Q: Which surface of the target, deoxyuridine 5'-triphosphate nucleotidohydrolase from Alveolata, does this 74-residue minibinder cover?

Target: MHLKLQCLNDEARHLYGKHGHYKPGDSGLDLFCVAEEQTIKAGETAFIKLGLKASAWNSEGKNVSFLLFPRSSISKTPLRLANSVGLIDAGYRGELMAAVDNIKTVDHTVKRGDRLVQAVSFSGEPLTFEIDAEPKEAN

Starting binder: HPLGPPTTPADAVAYARRLRHLAIVERDVQKLLRIQRELLRFLAATGDPGRRRRLRRIIGMTDDALADTRARAQ

Predicted starting complex, target first:
């Protein structure tokens, strides 16, 4: 599965442009929290912006759906995915977000560069990605 | 079932939240089991060693997600 990524801001371009946690053929691509700081209160559901638009393409050049999984490190936080696993439809062109619940009794703060989730191929094809140059802002 | 009807207005909010939470956990468990069934079907259908290795890792991620999701019912 080949991901075409559009970075939506300079923070995302910095984080994804030097993605040191990816190797070609990995099962998942780690995604970053892009807000400088975001506090999720105990018992709150929040959306965490990942600073990307993405499209996924299979080895036949067909646009396909992909999965958004929690990383194993999420278990060290009070956060869990509100939907356990995200299914990103092939036609979805909005910003990628992680919906999280704080299921414990303490507030938790995520910071820019934190990695809570990963993009995963549904078919087990090798995962590759490219970063498209940001077009001149139309927004 | 595990909770009796609330006896105060404050207990009613907590009770409704608890029931919603348990329903969401059950729905998420069933979704993960369906995803894992499809991944196992893909694994059975391919002989490619690299693809099999990636699919086994993704299936392991679904096992971890199931454990985390079930823990939310506690």
């Amino acid at each position: 599965m080949h991901l075409k990524l559009q970075c939506l801001n300079d923070e995302a371009r910095h984080l994804y442009g030097k993605h040191g946690h990816y190797k070609p053929g990995d099962s998942g691509l780690d995604l970053f929290c892009v807000a400088e700081e975001q506090t999720i209160k105990a018992g709150e559901t929040a959306f965490i912006k990942l600073g990307l638009k993405a499209s996924a393409w299979n080895s036949e050049g067909k646009n396909v759906s992909f999965l958004l999984f929690p990383r194993s490190s999420i278990s060290k936080t009070p956060l869990r995915l509100a939907n356990s696993v995200g299914l990103i439809d092939a036609g979805y062109r909005g910003e990628l977000m992680a919906a999280v619940d704080n299921i414990k009794t303490v507030d938790h703060t995520v910071k820019r560069g934190d990695r809570l989730v990963q993009a995963v191929s549904f078919s087990g094809e090798p995962l590759t990605f490219e970063i498209d140059a940001e077009p001149k802002e139309a927004n | 079932h595990p909770l009796g009807p609330p006896t105060t207005p404050a207990d009613a909010v907590a009770y409704a939240r608890r029931l919603r939470h348990l329903a969401i956990v059950e729905r998420d468990v069933q979704k993960l089991l369906r995803i894992q069934r499809e991944l196992l079907r893909f694994l059975a259908a391919t002989g490619d060693p690299g693809r099999r290795r990636r699919l086994r890792r993704i299936i392991g991620m679904t096992d971890d997600a199931l454990a985390d999701t079930r823990a939310r019912a506690q």

A: Two binder helices cover a hydrophobic patch formed by target L67, F69, V120 and F122, flanked by target loops A82 to V85 and S123 to P126. All structures and binding outcomes here are computational estimates, not measurements.

Q: The opening round substitutes L39Q in binder helix 1. What happens?

A: L39 rests against target F122. Predicted affinity rises sharply, and this variant becomes the baseline for further substitutions. Q39 only grazes target L67, F69 and F122, while binder R72 trades a hydrogen bond to target S84 for one to the L81 backbone and a salt bridge with D101. The local contacts do not explain so large a gain.

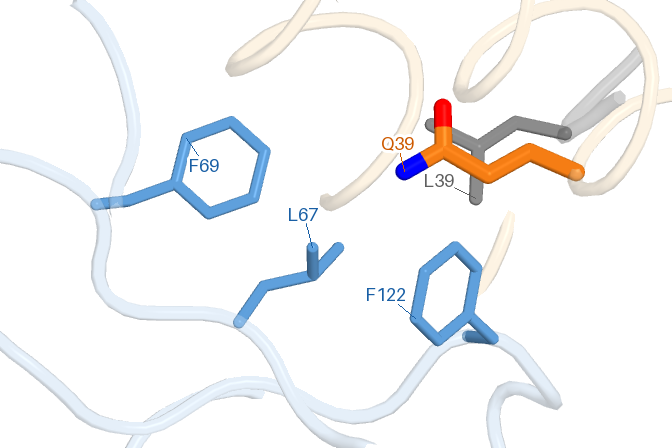
L39Q beside target L67, F69 and F122, with the old side chain gray, the new one orange and target residues blue. Dashes in these pictures mark polar contacts in a single prediction; the text counts only contacts that most of the models share.

Q: What about T62V in helix 2?

A: T62 lies against target F69. Computed binding goes down steeply, and no reliable bound arrangement emerges. Valine is about the size of threonine, so the missing hydroxyl may matter.

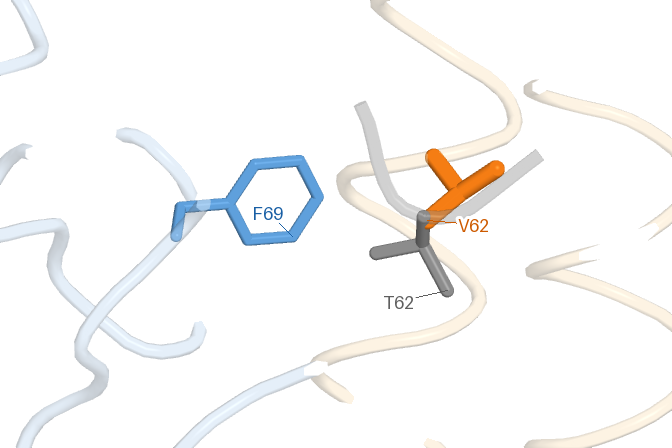
T62V beside target F69.

Q: And R54Q with L55I?

A: In helix 2, R54 hydrogen-bonds to the target G124 backbone and lies along G124 to P126, while L55 touches target S123 and G124. The pair makes a much poorer predicted binder. Q54 keeps only target P126 and I55 only S123, suggesting a looser hold on this loop, though either substitution could be responsible.

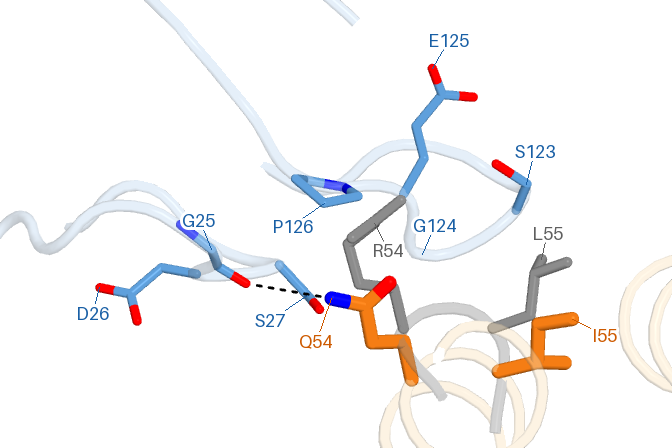
R54Q and L55I beside target S123 to P126.

Q: What does K31M do?

A: K31, in helix 1, hydrogen-bonds to the backbone of target N83 and V85. Methionine is predicted to weaken binding greatly. It touches target V85 but cannot donate those bonds, which probably anchor the helix.

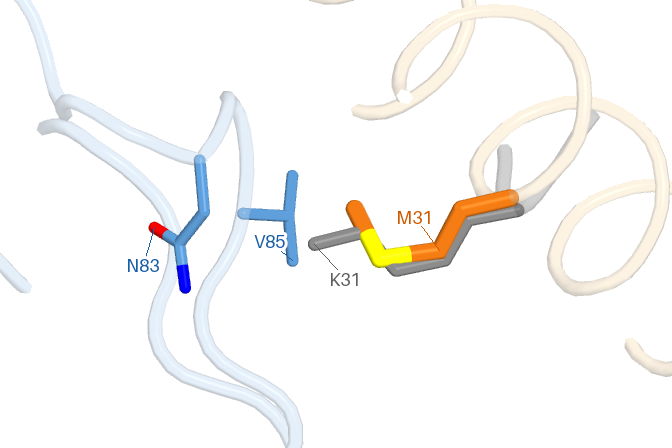
K31M beside target N83 and V85.

Q: How does F42L fare?

A: F42, in helix 1, covers target F122 and S123. Predicted affinity hardly moves, so the baseline stays. L42 keeps only target S123; binder Q39 gains a hydrogen bond to the target backbone and binder R51 loses one, perhaps balancing out.

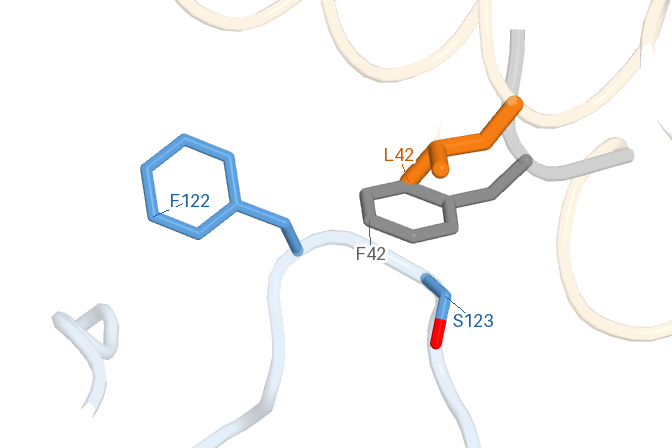
F42L beside target F122 and S123.

Q: What about D28N with D68E?

A: D28, in helix 1, touches target N83 and hydrogen-bonds to S84; D68, in helix 2, has no stable partner. Computed binding goes up, and both substitutions join the baseline. N28 adds a hydrogen bond to the target A82 backbone, plausibly through its amide donor, and the longer E68 reaches target R80 for a salt bridge. Either or both could supply the gain.

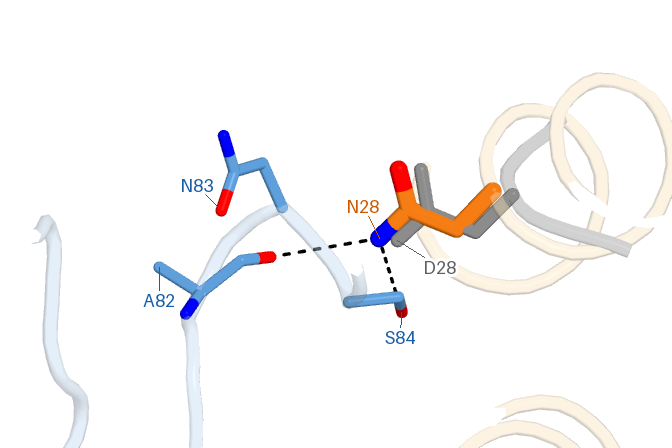
D28N beside target A82, N83 and S84.

Q: And Q30R with E38A, both in helix 1?

A: Q30 makes no lasting target contact, and E38 leans on target F122. Predicted binding is about level, and neither is kept. R30 finds no partner either, while A38 still touches target F122, so little appears to change at the interface.

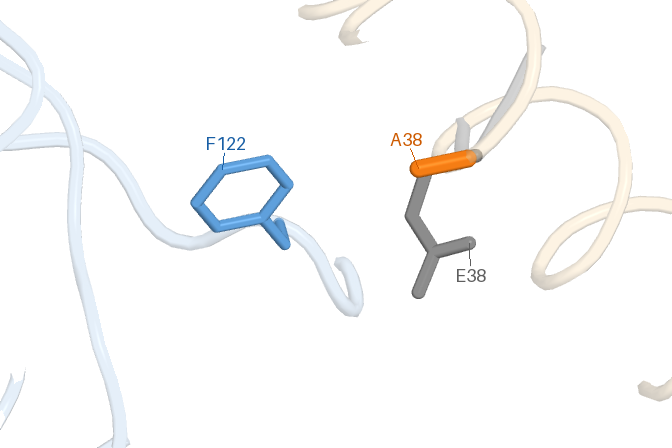
E38A beside target F122.

Q: What follows from L32V with R54K?

A: L32, in helix 1, meets target V85, and R54 holds the target G124 loop. Predicted affinity falls sharply. The binder shifts: V32 moves onto target L67 and F122, K54 only brushes the loop, and binder N28 loses its hydrogen bonds. The shorter side chains may fail to hold both target loops at once.

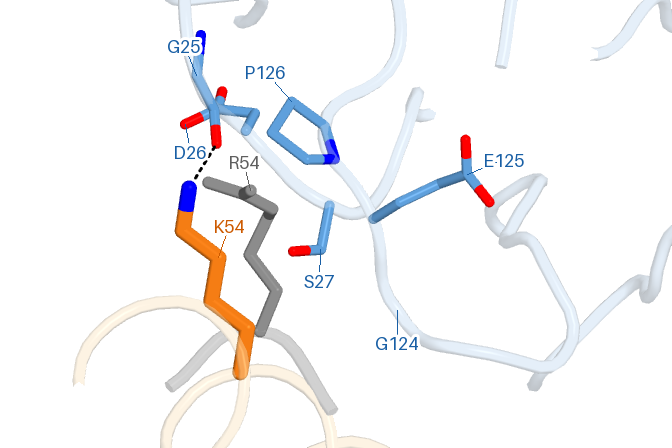
R54K beside target G25 to S27 and G124 to P126.

Q: How about Q39Y with E68W?

A: Q39 skims the hydrophobic patch, and E68 pairs with target R80. Computed binding is essentially unchanged, so the baseline stands. Y39 contacts target L67 and F122 and bonds to the S121 backbone, while W68 spreads over target P70, S72, I74, S75 and R80. Losing the salt bridge, and the contacts of binder I35 and E38 with target F122, may offset these additions.

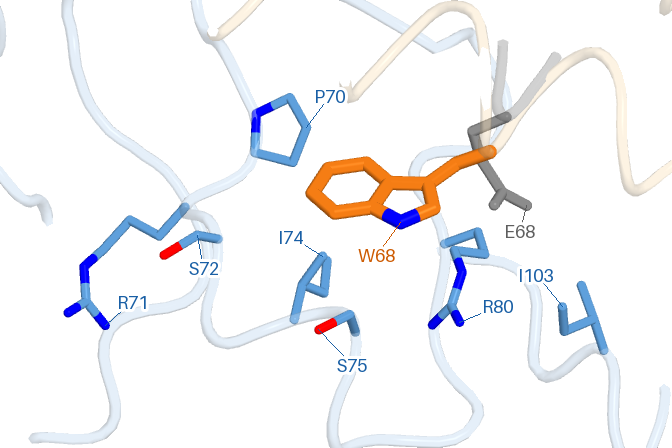
E68W beside target P70, S72, I74, S75 and R80.

Q: What does I24Q do?

A: I24, in helix 1, scarcely reaches target A82. Predicted affinity holds steady, and isoleucine stays. Q24 makes the same faint contact, suggesting a peripheral position.

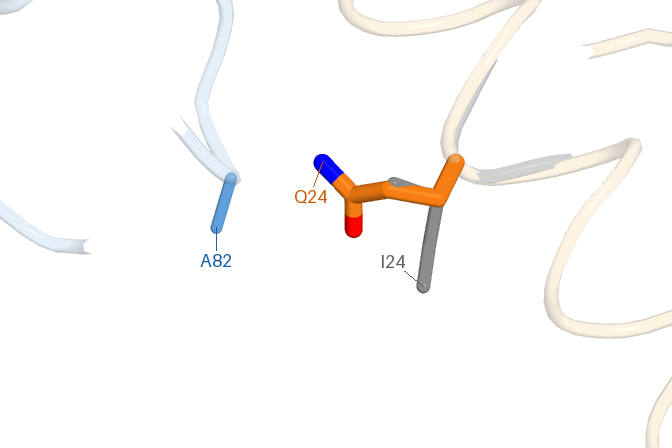
I24Q beside target A82.

Q: And N28Y with R51L?

A: N28 hydrogen-bonds to target A82 and S84, while R51, in helix 2, touches target G124. This is a far poorer predicted binder, with no dependable placement. Tyrosine may crowd the loop that asparagine fits, but its effect is not isolated.

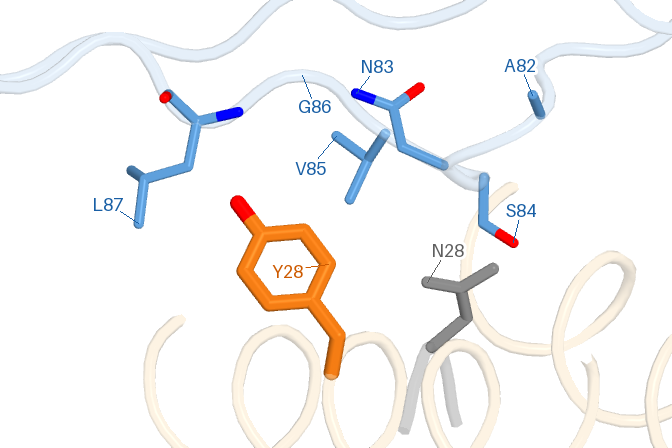
N28Y overlaid on the earlier pose, beside target A82 to L87.

Q: What about E38A alone?

A: E38 sits against target F122. Computed binding stays about the same, as does the baseline sequence. A38 now has only a glancing contact there, so the glutamate seems to contribute little.

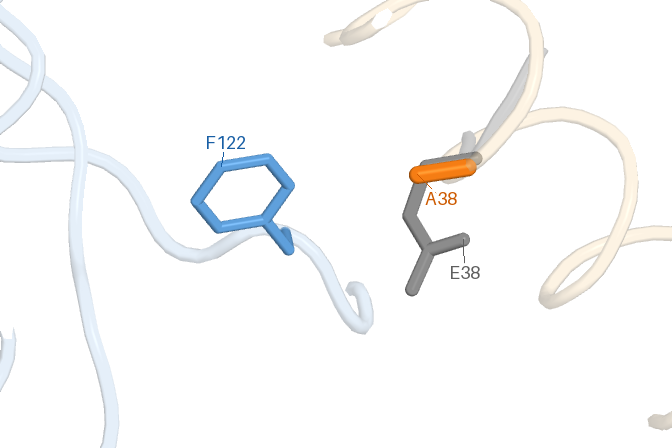
E38A beside target F122.

Q: How do L32M and R54Y fare together?

A: L32 contacts target V85, and R54 bonds to the target G124 backbone. They are predicted to weaken binding severely, leaving the binder's position uncertain. Every R54 replacement tried accompanies a large loss, which suggests that arginine's reach and hydrogen bonding matter, although each comes with a second substitution.

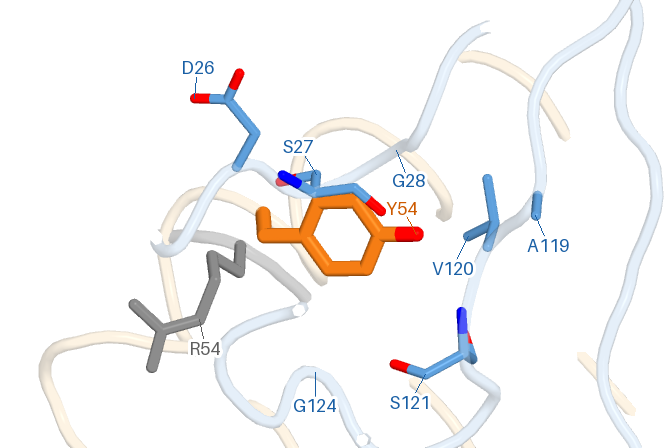
R54Y overlaid on the earlier pose, near target D26, S27, V120 and G124.

Q: What about T62I with R72P?

A: T62 touches target F69, and R72, late in helix 2, forms a salt bridge with target D101. Predicted affinity falls a long way, and the complex cannot be modelled reliably. Proline removes the charge and may disturb the helix, while isoleucine, like valine, lacks the hydroxyl.

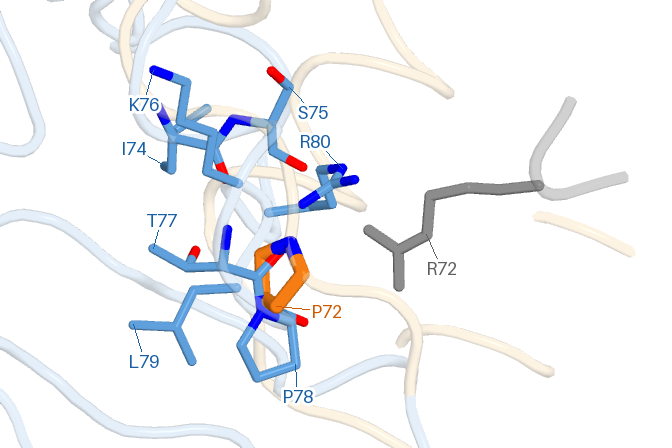
R72P overlaid on the earlier pose, near target I74 to R80.

Q: And N28F?

A: N28 bonds to target A82 and S84 and touches N83. Computed binding goes down markedly. F28 retains only the target N83 contact, suggesting that this site needs a small polar group whose hydrogen bonds a ring cannot replace.

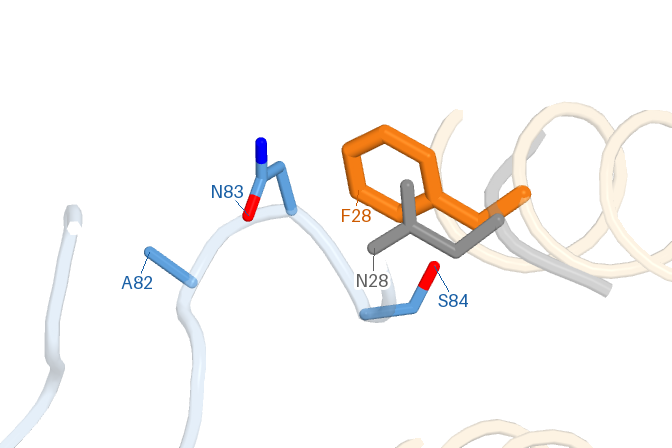
N28F beside target A82, N83 and S84.

Q: What happens with L55F and R57Q in helix 2?

A: L55 nestles against target S123 and G124, while R57 just brushes target S27. The variant is a much poorer predicted binder and has no trustworthy pose. Leucine's shape may suit this loop better than a ring or the earlier isoleucine, though neither appears alone.

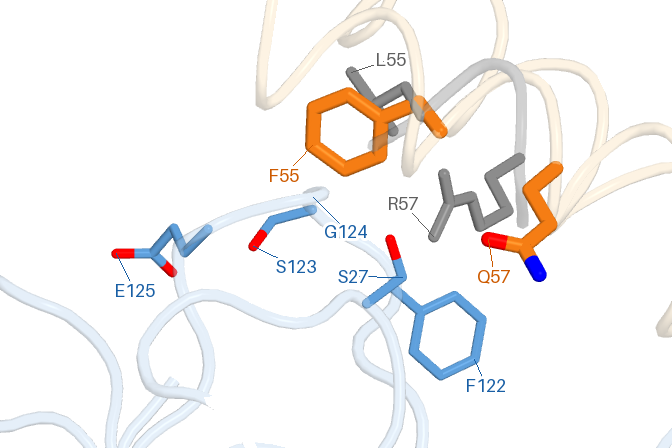
L55F and R57Q overlaid on the earlier pose, near target S27 and F122 to E125.

Q: How about F42H with T62F?

A: F42 lies over target F122 and S123, and T62 against target F69. Predicted affinity falls steeply, and the new contacts are uncertain. Histidine may contribute, but valine, isoleucine and phenylalanine at binder position 62 all accompany large losses, pointing to a preference for small, polar threonine.

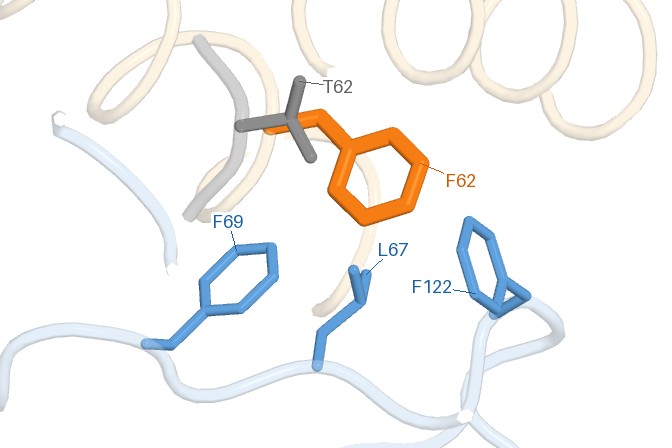
T62F beside target L67, F69 and F122.

Q: What does T69H do?

A: T69, in helix 2, hydrogen-bonds to target S84. Histidine is predicted to weaken binding substantially. It still touches that serine, but both its own position and binder N28 lose their bonds to it. The larger ring probably disrupts a shared polar network.

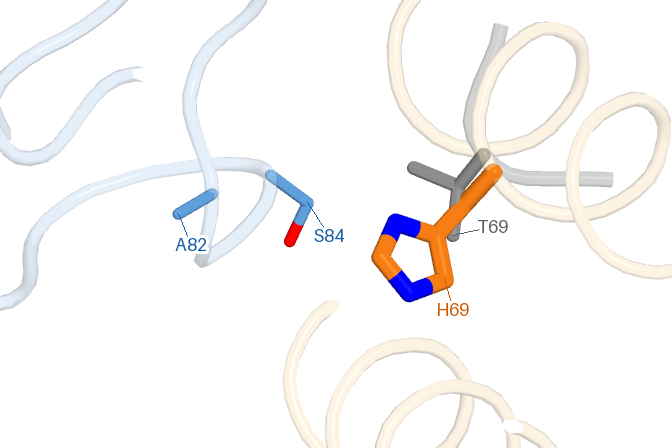
T69H beside target A82 and S84.

Q: And R57S?

A: R57 makes only light contact with target S27. Computed binding shows no clear change, so the substitution is not kept. S57 hydrogen-bonds to target S27, but such a bond may merely replace one to water.

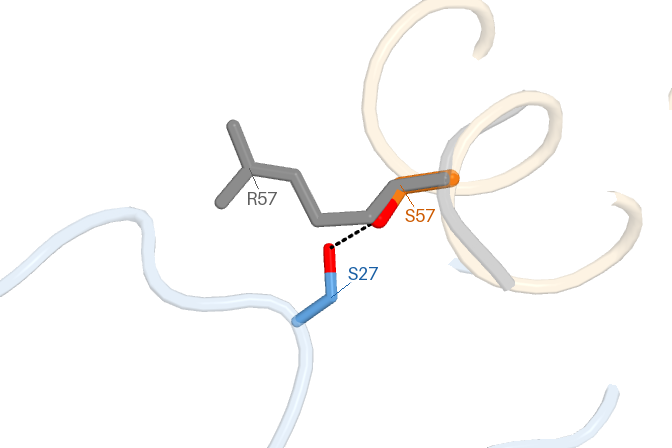
R57S beside target S27.

Q: Which design comes out best overall?

A: The baseline carrying L39Q, D28N and D68E is a far better predicted binder than the start, with a confidently modelled interface.

Its sequence: HPLGPPTTPADAVAYARRLRHLAIVERNVQKLLRIQREQLRFLAATGDPGRRRRLRRIIGMTDDALAETRARAQ

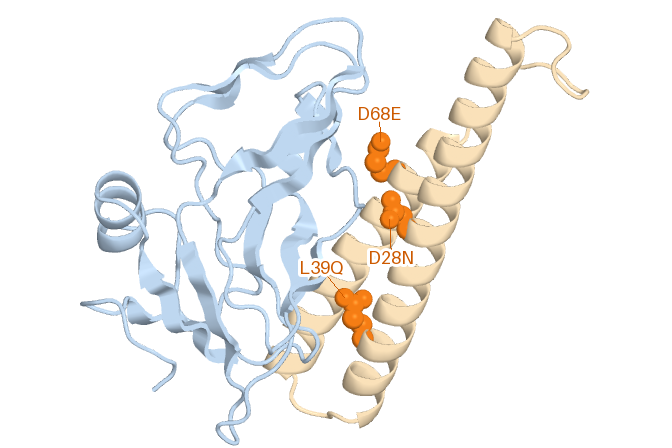
The whole final complex, with the target pale blue, the binder pale orange and the side chains changed by L39Q, D28N and D68E as orange spheres.

Q: What does this target want from a binder?

A: The predictions favor a hydrophobic center held by polar anchors. Binder L32, I35, I58 and M61 cover target V85, L67, F122, V120 and F69. Yet more hydrophobicity is not automatically useful: glutamine is favored over leucine at binder position 39, and threonine over valine at 62.

On one side, the target A82 to V85 loop favors hydrogen-bond donors: compact N28 and T69 and long K31 on the binder. Nearby, acidic binder E68 and basic R72 complement target R80 and D101, although the R80 salt bridge appears replaceable. On the other side, the target S123 to P126 loop seems to favor binder R54 and L55, on evidence from paired substitutions.

Binder positions 24, 30, 38, 42 and 57 tolerate at least one substitution without predicted gain. The predictions argue against rings at 28 and 69, hydrophobic replacements at 31 and 62, and, less certainly, changes at 54 and 55 or proline at 72.